The target was a DUF429 domain-containing protein from Piscirickettsiaceae, possibly a single domain of it.

Target sequence: MPKALYVGIDLAGPANFADTCMAIEWQGKLNIHCGCSDTDILKILAPYLGKTPVFIALDAPLTYQEGGGYRDVDRALRQHLNQHGFAKIGVMAPTMTKMVYLTLRGLRLKECLSALPQTTLFETHPGAALLFSGADYDRVCNIKSNPQALATITDFLKQQIAFKQPITQDHQAMAVAAMLSAKRAALGQVFWQFQSDIVGQPALVL

Starting minibinder: SKKLSKKEVRKQFKELVRYERKLEKSGDEEVNAKIYHKFLKTADKLLRYGNVTVRQIHRAIRKALKR

This is the structural model for those sequences.
């Protein structure tokens, strides 16, 4: 198996910047960084660039619909969630109210990261990725407000990748879930994906 | 190169503040959706060519609106 870096980023908007978390797996070892600026993300990736393939999944819209509203990928993901009984998991439009700032950050990061050597970008939805990988529906839905839900999801993640670093906030768990989506995509093992017909748009992968 | 001049950066920022003020006054969902779309396109141009970050834009808008 060729060596690769797998990266998951749970992006936050500028009002909650400290909530941004980045999970990295290198050679089976997991590291989680929080409070990441865009510059911090690039600095953390720098030692790997040009030396190994890098696969990154971002939890943010990396495109938007001309004219506003929901994208085809948003509708497809919502339909897929509903068909499996996961209707409570929200899928937000990229230009809906405060989502506009998160989308702006995602668009900028897509431009910066797409220019990096040997780097492949994905969009992901960590909540959906958790559900389709087998996590408990109610625990995923309550991960922000219920410490026991966070603990349950943390235990679930430890079954998929060995790590001892404590997870103390939902954004850390979501970053790990995003990283696992990137790894599955790199290995051809996604639970679901949507690819746009538009050239250069990252796939959404679970 | 497609860099925005300092004057053009200030102009685009004023447009963003104007959009936010319109959103404060509007309760119409269709109008608001169009304003958010225009806000995003203007902000994207500013981010791509104006040498600013999303944090700088957000902070500057909050400061201008508090005034």
């Amino acid at each position: 198996m060729p060596k690769a870096l797998y990266v998951g980023i749970d992006l936050a908007g500028p009002a909650n910047f400290a909530d941004t978390c980045m999970a990295i797996e290198w050679q089976g070892k997991l590291n989680i960084h929080c409070g990441c600026s865009d510059t911090d993300i690039l600095k953390i990736l720098a030692p790997y660039l040009g030396k190994t393939p890098v696969f990154i999944a971002l939890d943010a819209p990396l495109t938007y619909q001309e004219g506003g509203g929901y994208r085809d990928v948003d509708r497809a993901l919502r339909q897929h969630l509903n068909q499996h009984g996961f209707a409570k998991i929200g899928v937000m439009a990229p230009t809906m109210t405060k989502m506009v700032y998160l989308t702006l950050r995602g668009l900028r990061l897509k431009e910066c990261l797409s220019a990096l050597p040997q780097t492949t970008l994905f969009e992901t939805h960590p909540g959906a990725a958790l559900l389709f990988s087998g996590a408990d529906y109610d625990r995923v839905c309550n991960i922000k407000s219920n410490p026991q839900a966070l603990a349950t999801i943390t235990d679930f993640l430890k079954q998929q990748i060995a790590f001892k670093q404590p997870i103390t906030q939902d954004h850390q768990a979501m970053a790990v879930a995003a990283m696992l989506s990137a790894k599955r995509a790199a290995l051809g093992q996604v639970f679901w994906q949507f690819q746009s017909d538009i050239v250069g748009q990252p796939a959404l992968v679970l | 190169s497609k860099k925005l001049s300092k004057k053009e950066v200030r102009k685009q920022f004023k447009e963003l503040v104007r959009y936010e003020r319109k959103l404060e006054k509007s309760g119409d969902e269709e109008v608001n959706a169009k304003i958010y779309h225009k806000f995003l396109k203007t902000a994207d141009k500013l981010l791509r060519y104006g040498n600013v970050t999303v944090r700088q834009i957000h902070r500057a808008i909050r400061k201008a609106l508090k005034r």

All the structures and binding outcomes described here came from prediction, and none was measured.

The first design carried F39->L/H58->V, and its predicted binding to the target was impaired. In the starting binder, which served as the baseline, F39 on helix 2 lay against the target's V100 and Y101, while H58 on helix 3 rested on the target's P14, A15 and Y101. Both replacements traded a flat ring near Y101 for a smaller aliphatic side chain, and the variant could not be placed reliably on the target. Lost ring packing was a plausible cause, though the two replacements could not be judged separately.

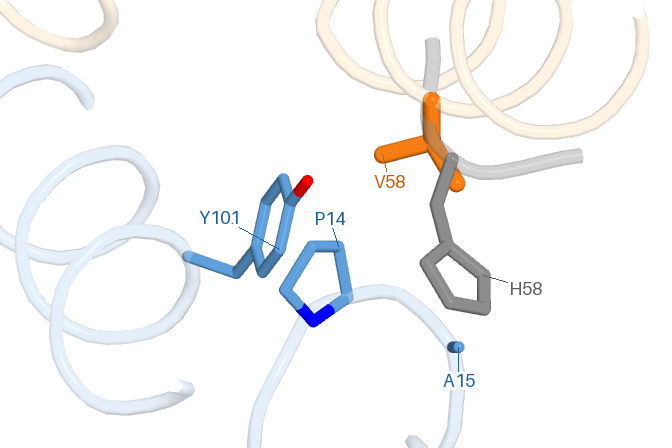
The binder's H58->V replacement beside target residues P14, A15 and Y101, with the old side chain in gray, the new one in orange and the target's residues in blue. Here and below, any dashes link polar atoms that lie close in one sampled model; only those that persist from model to model count as bonds in the text.

Following H58->Q alone, the complex was predicted to be less stable than the baseline. Glutamine can mimic some of histidine's hydrogen bonding, but it is flexible and has no ring to lay against the target's P14, A15 and Y101. No dependable binding mode emerged, so there were no new contacts to inspect. The result suggested that polarity by itself was not enough at this position.

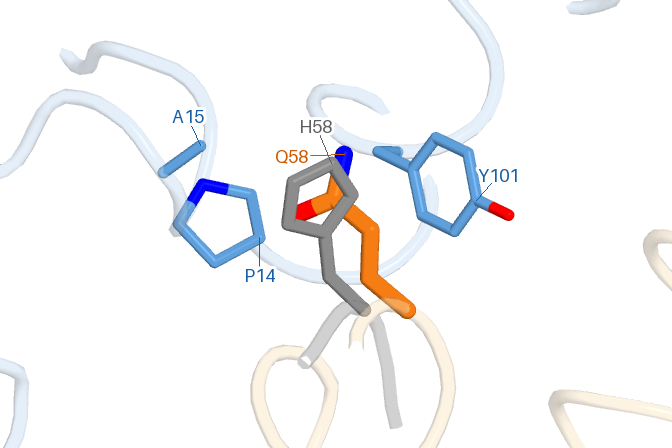
H58->Q on the binder, shown with the target's P14, A15 and Y101.

Relative to the baseline, H58->F made the modelled interaction weaker. Phenylalanine might have seemed a natural partner for the proline, alanine and tyrosine that H58 touched on the target, yet the binder's placement again became uncertain. A ring alone was apparently not sufficient either. Histidine combines a ring with polar atoms, and that combination may have mattered, although no hydrogen bond from H58 to the target had been seen.

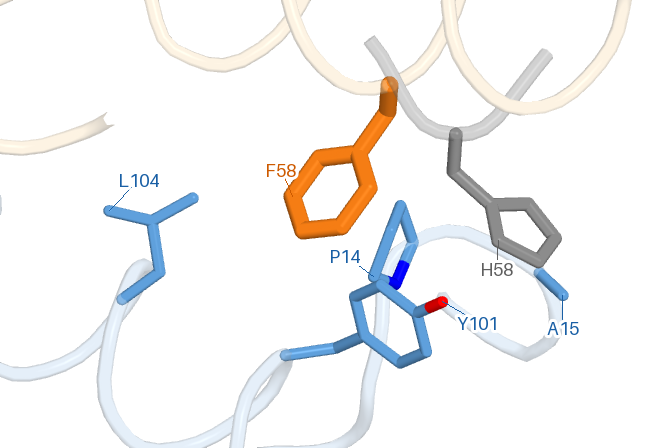
H58->F on the binder, with the target's P14, A15, Y101 and L104.

Modelling D44->L suggested much better binding to the target. D44, on binder helix 2, had only grazed the target's L104 and L107, whereas the new leucine packed against both. A carboxylate is costly to strip of water and gains nothing in return from a pair of leucines, so the improvement probably came from matching a hydrophobic patch with a hydrophobic side chain.

Contacts also shifted farther along the helix. The binder's Y36 picked up packing with target T95 and a hydrogen bond to T97, while its L40 let go of T95. The binder's H37 exchanged a hydrogen bond to the target's G67 backbone for one to E66 and moved off G68. This design became the baseline.

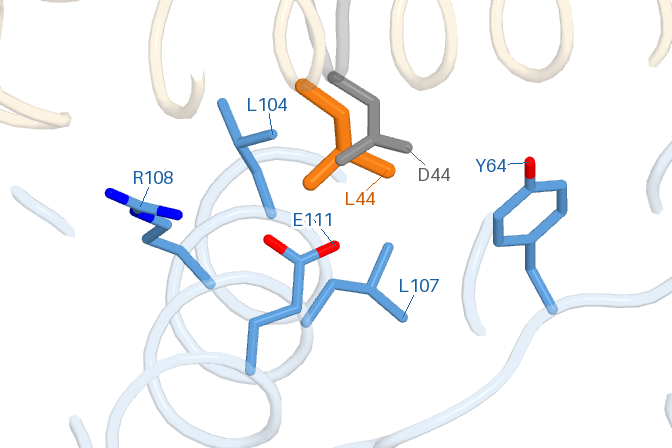
D44->L on the binder, among target residues Y64, L104, L107, R108 and E111.

On that background, with L47->F, predicted binding was severely impaired. L47, near the end of binder helix 2, had packed against the target's L104 and R108 and made a backbone hydrogen bond to R108. Phenylalanine kept only the L104 contact. Elsewhere the binder's Y36 lost its hydrogen bond to target T97, while H37 regained the target's G67 backbone and L44 reached the target's Y64. The rigid ring may have been too bulky to sit beside R108, nudging the helix into a poorer fit.

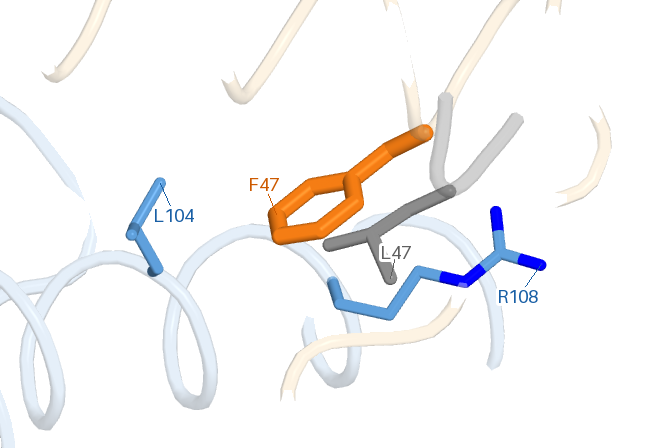
L47->F on the binder, next to the target's L104 and R108.

Following A43->D, the modelled complex was far less stable than the baseline. The methyl group of A43, on binder helix 2, had sat directly against the target's L104, and with aspartate there the binder had no well-defined position. The replacement would have pushed a larger, charged group onto a leucine, so crowding and the cost of burying a charge were both likely contributors.

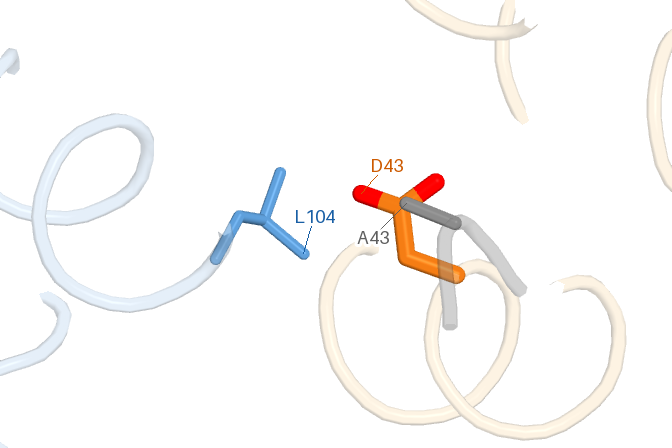
A43->D on the binder, with the target's L104.

Compared with the baseline, E20->P/H58->S made the predicted interaction much weaker. E20, on binder helix 1, had hydrogen-bonded to the target's Y101, and H58 had packed on that same tyrosine along with P14 and A15. Proline cannot make the side-chain hydrogen bond and tends to disrupt a helix, while serine is too small to cover the surface a histidine does. No convincing complex was obtained, and either replacement could have been responsible.

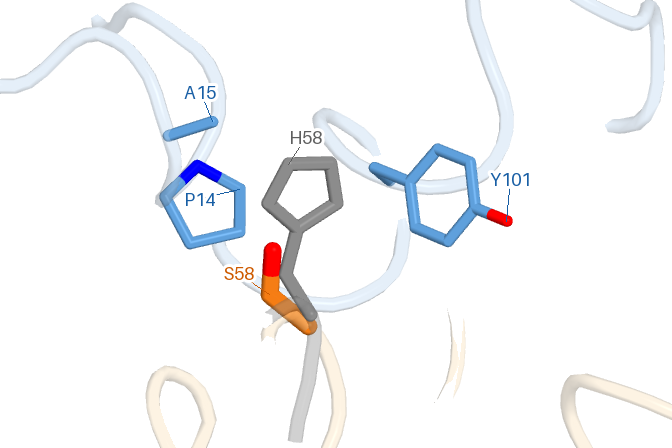
H58->S on the binder, near the target's P14, A15 and Y101.

The calculation for E20->S pointed to poorer binding than the baseline. The binder still docked, but S20 made no consistent contact with the target, and the glutamate's hydrogen bond to target Y101 was gone. Serine can form hydrogen bonds too, but it was probably too short to reach the tyrosine from helix 1.

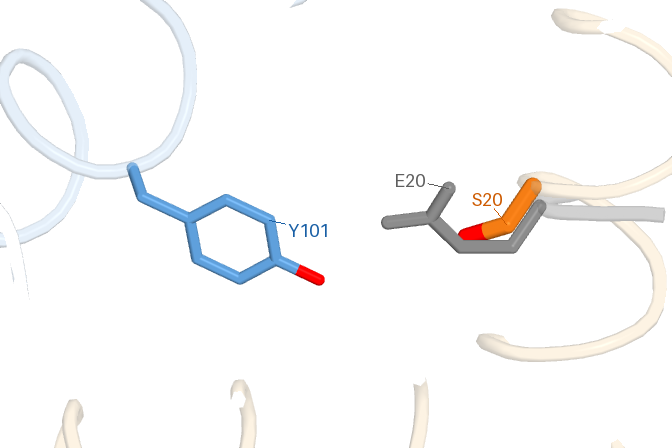
E20->S on the binder, shown with the target's Y101.

With E20->L, binding was expected to be badly impaired. Leucine offered more bulk than serine but no polar group to take over the hydrogen bond to the target's Y101, and the binding mode became unreliable. Taken together, these replacements suggested that position 20 needed both reach and a hydrogen-bonding tip. Adding a hydrophobic side chain had helped opposite the target's leucines, but it did not help where the old residue already had a polar partner.

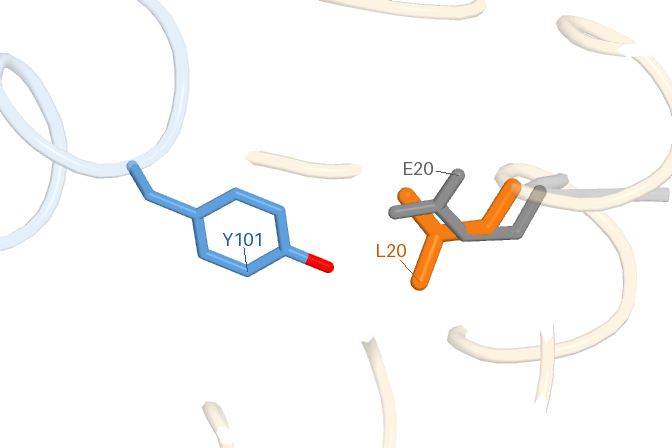
E20->L on the binder with the target's Y101, the variant being superimposed on the baseline's pose.

Following L47->T/H58->Y, the complex was predicted to be more stable. The smaller T47 gave up leucine's contact with the target's L104 but kept both the packing and the backbone hydrogen bond with R108. Y58 covered the same target residues as histidine had, P14, A15 and Y101. The binder's H37 returned to the target's G67 backbone and G68, its L40 reached target L107, and its Y36 lost the hydrogen bond to target T97.

Tyrosine shares histidine's combination of a ring and a polar group, which could explain why it was accommodated where phenylalanine and glutamine were not. Its hydroxyl had no identified partner on the target, however, and neither replacement was tried alone, so the gain belonged to the pair. Both were carried into the new baseline.

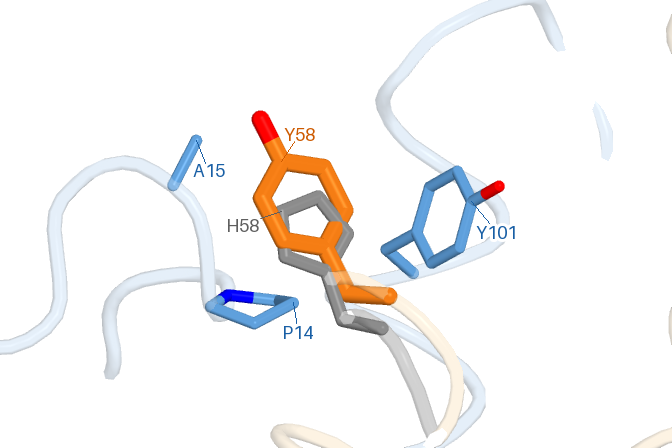
H58->Y on the binder, against the target's P14, A15 and Y101.

Against this baseline, F39->A/A43->V made the computed interaction far weaker. These binder residues lay one helical turn apart, F39 on the target's V100 and Y101, and A43 on its L104. Alanine removed the ring from the first site, while valine added a branched side chain, less comfortable in a helix, to the second. The model could not settle on a position for the binder. A gap at 39, crowding at 43 or both could have accounted for that.

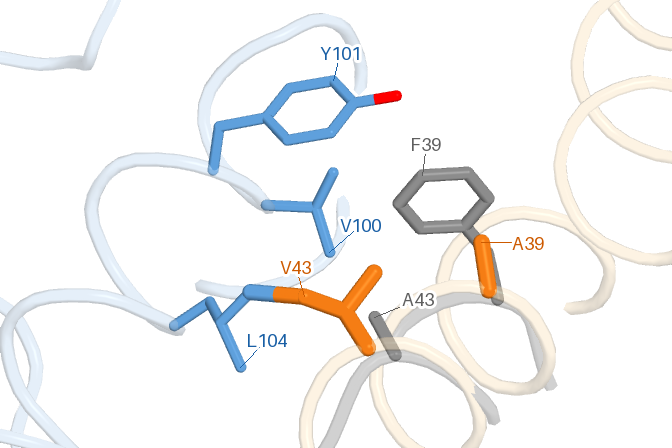
F39->A/A43->V on the binder, with the target's V100, Y101 and L104.

The prediction for H37->A indicated better binding. H37, on binder helix 2, had lain along the target loop, touching Y64, E66, G67 and G68 and hydrogen-bonding to the G67 backbone. Alanine kept only the packing on Y64 and G67. The binder's K41 also lost its packing on target Y64 and its salt bridge to E66, and L40 came off target L107.

In exchange, the binder's A33 met target G68, Y36 recovered its hydrogen bond to target T97, and I61 on helix 3 packed against target Y101. A small side chain probably let the helix settle more comfortably against the glycine-rich loop, and that fit seemed to be worth more than the polar contacts given up. This design became the baseline.

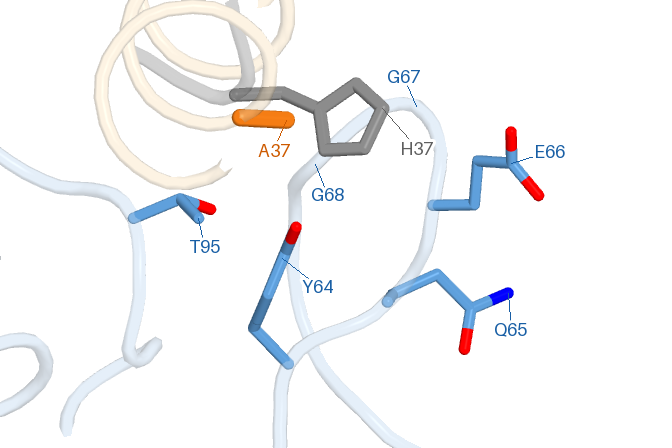
H37->A on the binder, beside the target's Y64, Q65, E66, G67, G68 and T95.

Under K34->R, predicted binding was essentially preserved. K34 on binder helix 2 only brushed the target's G67, and arginine did the same. Swapping one long, positive side chain for another at the edge of the interface gave the target little that was new, and the baseline kept its lysine.

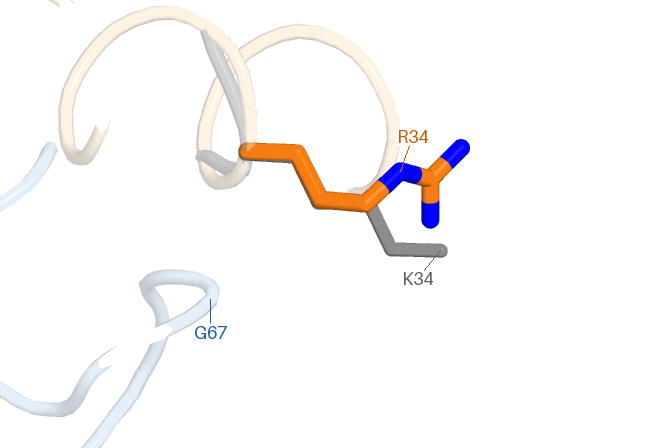
K34->R on the binder, near the target's G67.

Following K34->R/K45->L, the modelled complex was about as stable as the baseline. R34 again just skimmed the target's G67, and position 45 on binder helix 2 had no lasting contact with the target as either lysine or leucine. The binder's R48 stopped packing on target E111, at no evident cost. Unlike its neighbor at 44, the new leucine found no hydrophobic target surface to cover. Neither replacement was kept.

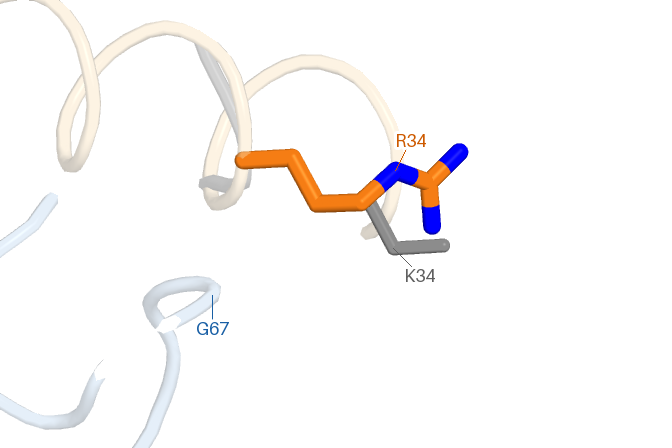
The K34->R replacement of this design, shown with the target's G67.

Relative to the baseline, Y36->W/A37->R made the predicted interaction much weaker. The binder's Y36 had spread across the target's T95, M96, T97 and V100 and hydrogen-bonded to T97. Tryptophan retained only the packing on T97 and V100. R37 formed a salt bridge with the target's E66 but abandoned alanine's contacts with Y64 and G67.

The binder's A33, L40 and I61 also lost touch with the target's G68, T103 and Y101, respectively. The enlarged side chains may have propped the binder away from the surface, although their separate effects were unknown. The new salt bridge evidently did not make up the difference.

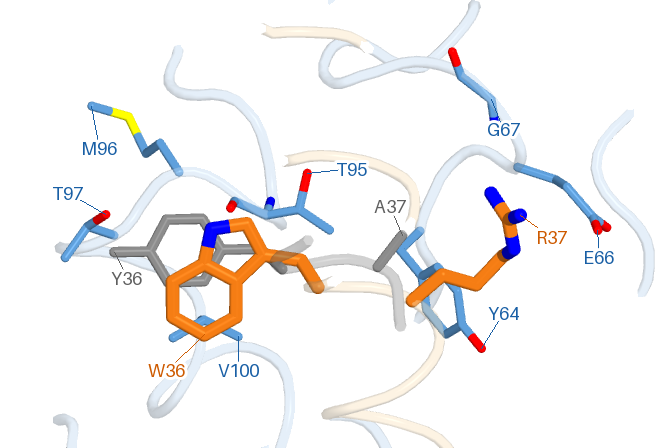
Y36->W/A37->R on the binder, with the target's Y64, E66, G67, T95, M96, T97 and V100.

Modelling E20->M/F39->N suggested far poorer binding. M20 made only glancing contact with the target's Y101 in place of glutamate's hydrogen bond, and N39 kept none of phenylalanine's packing on target V100 and Y101. The binder's Y36 also lost target M96 and its hydrogen bond to T97. Some contacts returned, with the binder's L40 on target L107, K41 salt-bridged to target E66 and the T47 backbone bonded to target R108. The likeliest reading was that these could not offset losing both the polar and the nonpolar hold on Y101.

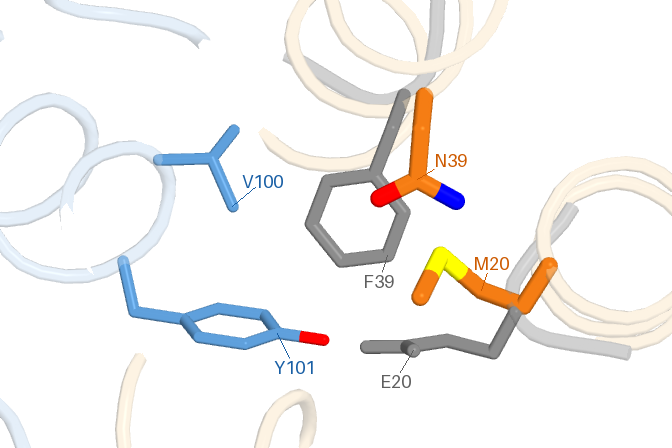
E20->M/F39->N on the binder, next to the target's V100 and Y101.

With A37->N/I61->F, computed binding was strongly impaired. N37 touched the target's G67 and G68 but no longer Y64, while F61 packed on target Y101 as isoleucine had. The binder's hydrogen bonds from E20 to target Y101 and from Y36 to target T97 both disappeared, as did the L40 contact with target T103. The same L40, K41 and T47 contacts returned as in the previous design, again without rescuing it. Asparagine may have crowded the loop, or the new ring may have disturbed the arrangement around Y101, and the pair did not distinguish between these.

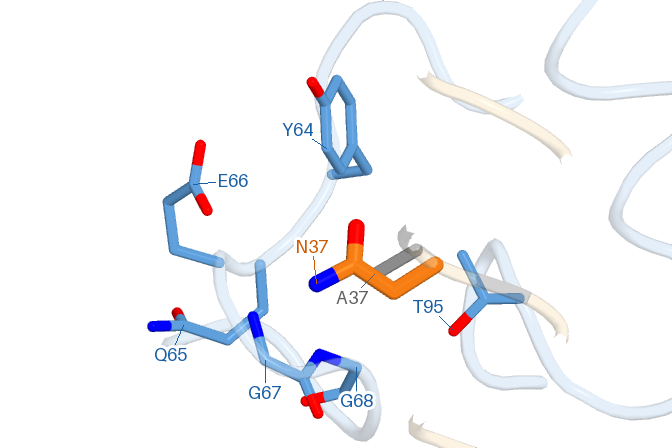
A37->N on the binder, beside the target's Y64, Q65, E66, G67, G68 and T95.

Following K41->R, the complex was predicted to be about equally stable. In the baseline, K41 on binder helix 2 had only a marginal contact with the target's Y64. Arginine came lightly against both Y64 and E66 without forming a salt bridge, which fitted a peripheral role for this position. The baseline was left unchanged.

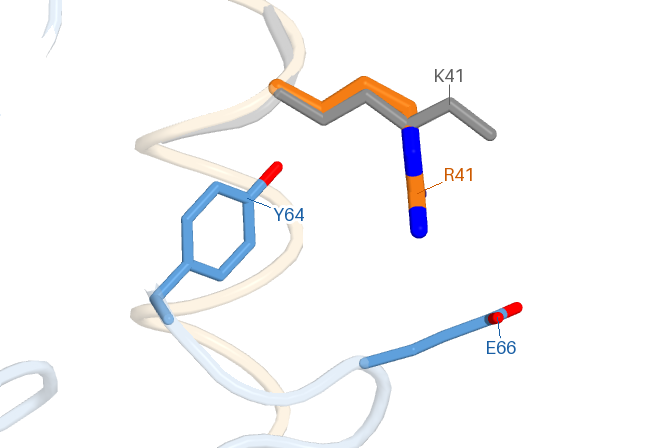
K41->R on the binder, near the target's Y64 and E66.

The best design overall therefore carried H37->A/D44->L/L47->T/H58->Y. It was predicted to bind far better than the starting binder, and its interface was modelled with confidence.

Final sequence: SKKLSKKEVRKQFKELVRYERKLEKSGDEEVNAKIYAKFLKTALKLTRYGNVTVRQIYRAIRKALKR

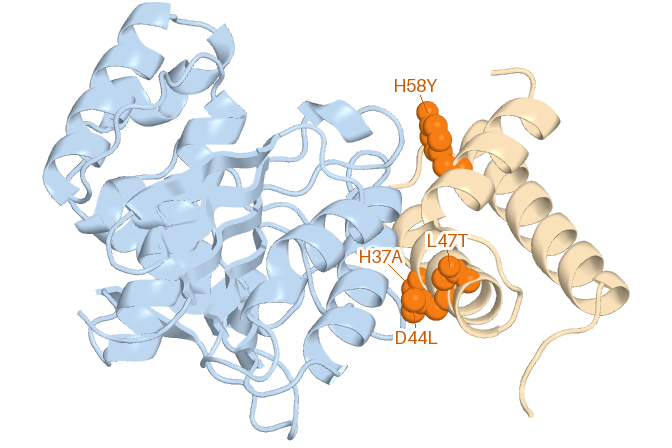
The whole final complex, with the target in pale blue, the binder in pale orange and the side chains that differ from the start as orange spheres.

For this target, the predictions favored a binder that laid helix 2 along the largely hydrophobic surface of V100, T103, L104 and L107. Binder L40 and L44 covered much of it, with a small A43 against L104, and leucine at 44 gave the largest gain traceable to one replacement. Toward one end, the models favored alanine at binder position 37 against the target's Y64 and G67, beside a Y36 that packed on the target's T95 to T97 and hydrogen-bonded to T97. At the other end, a compact T47 lay against target R108, and the binder's R48 paired with target E111.

The target's Y101 was the other focus. The favored arrangement surrounded it with a hydrogen bond from binder E20, packing from F39 and I61, and a ring bearing a polar group at 58, which also covered the target's P14 and A15. The predictions argued against a charge at 43, a bulky ring at 47 and a short or nonpolar residue at 20. Designs with smaller residues at 39, or with arginine or asparagine in place of A37, also fared poorly, though always alongside another replacement. The replacements tried at the peripheral positions 34, 41 and 45 made little predicted difference, and a salt bridge to the target's E66 appeared to be no substitute for close packing.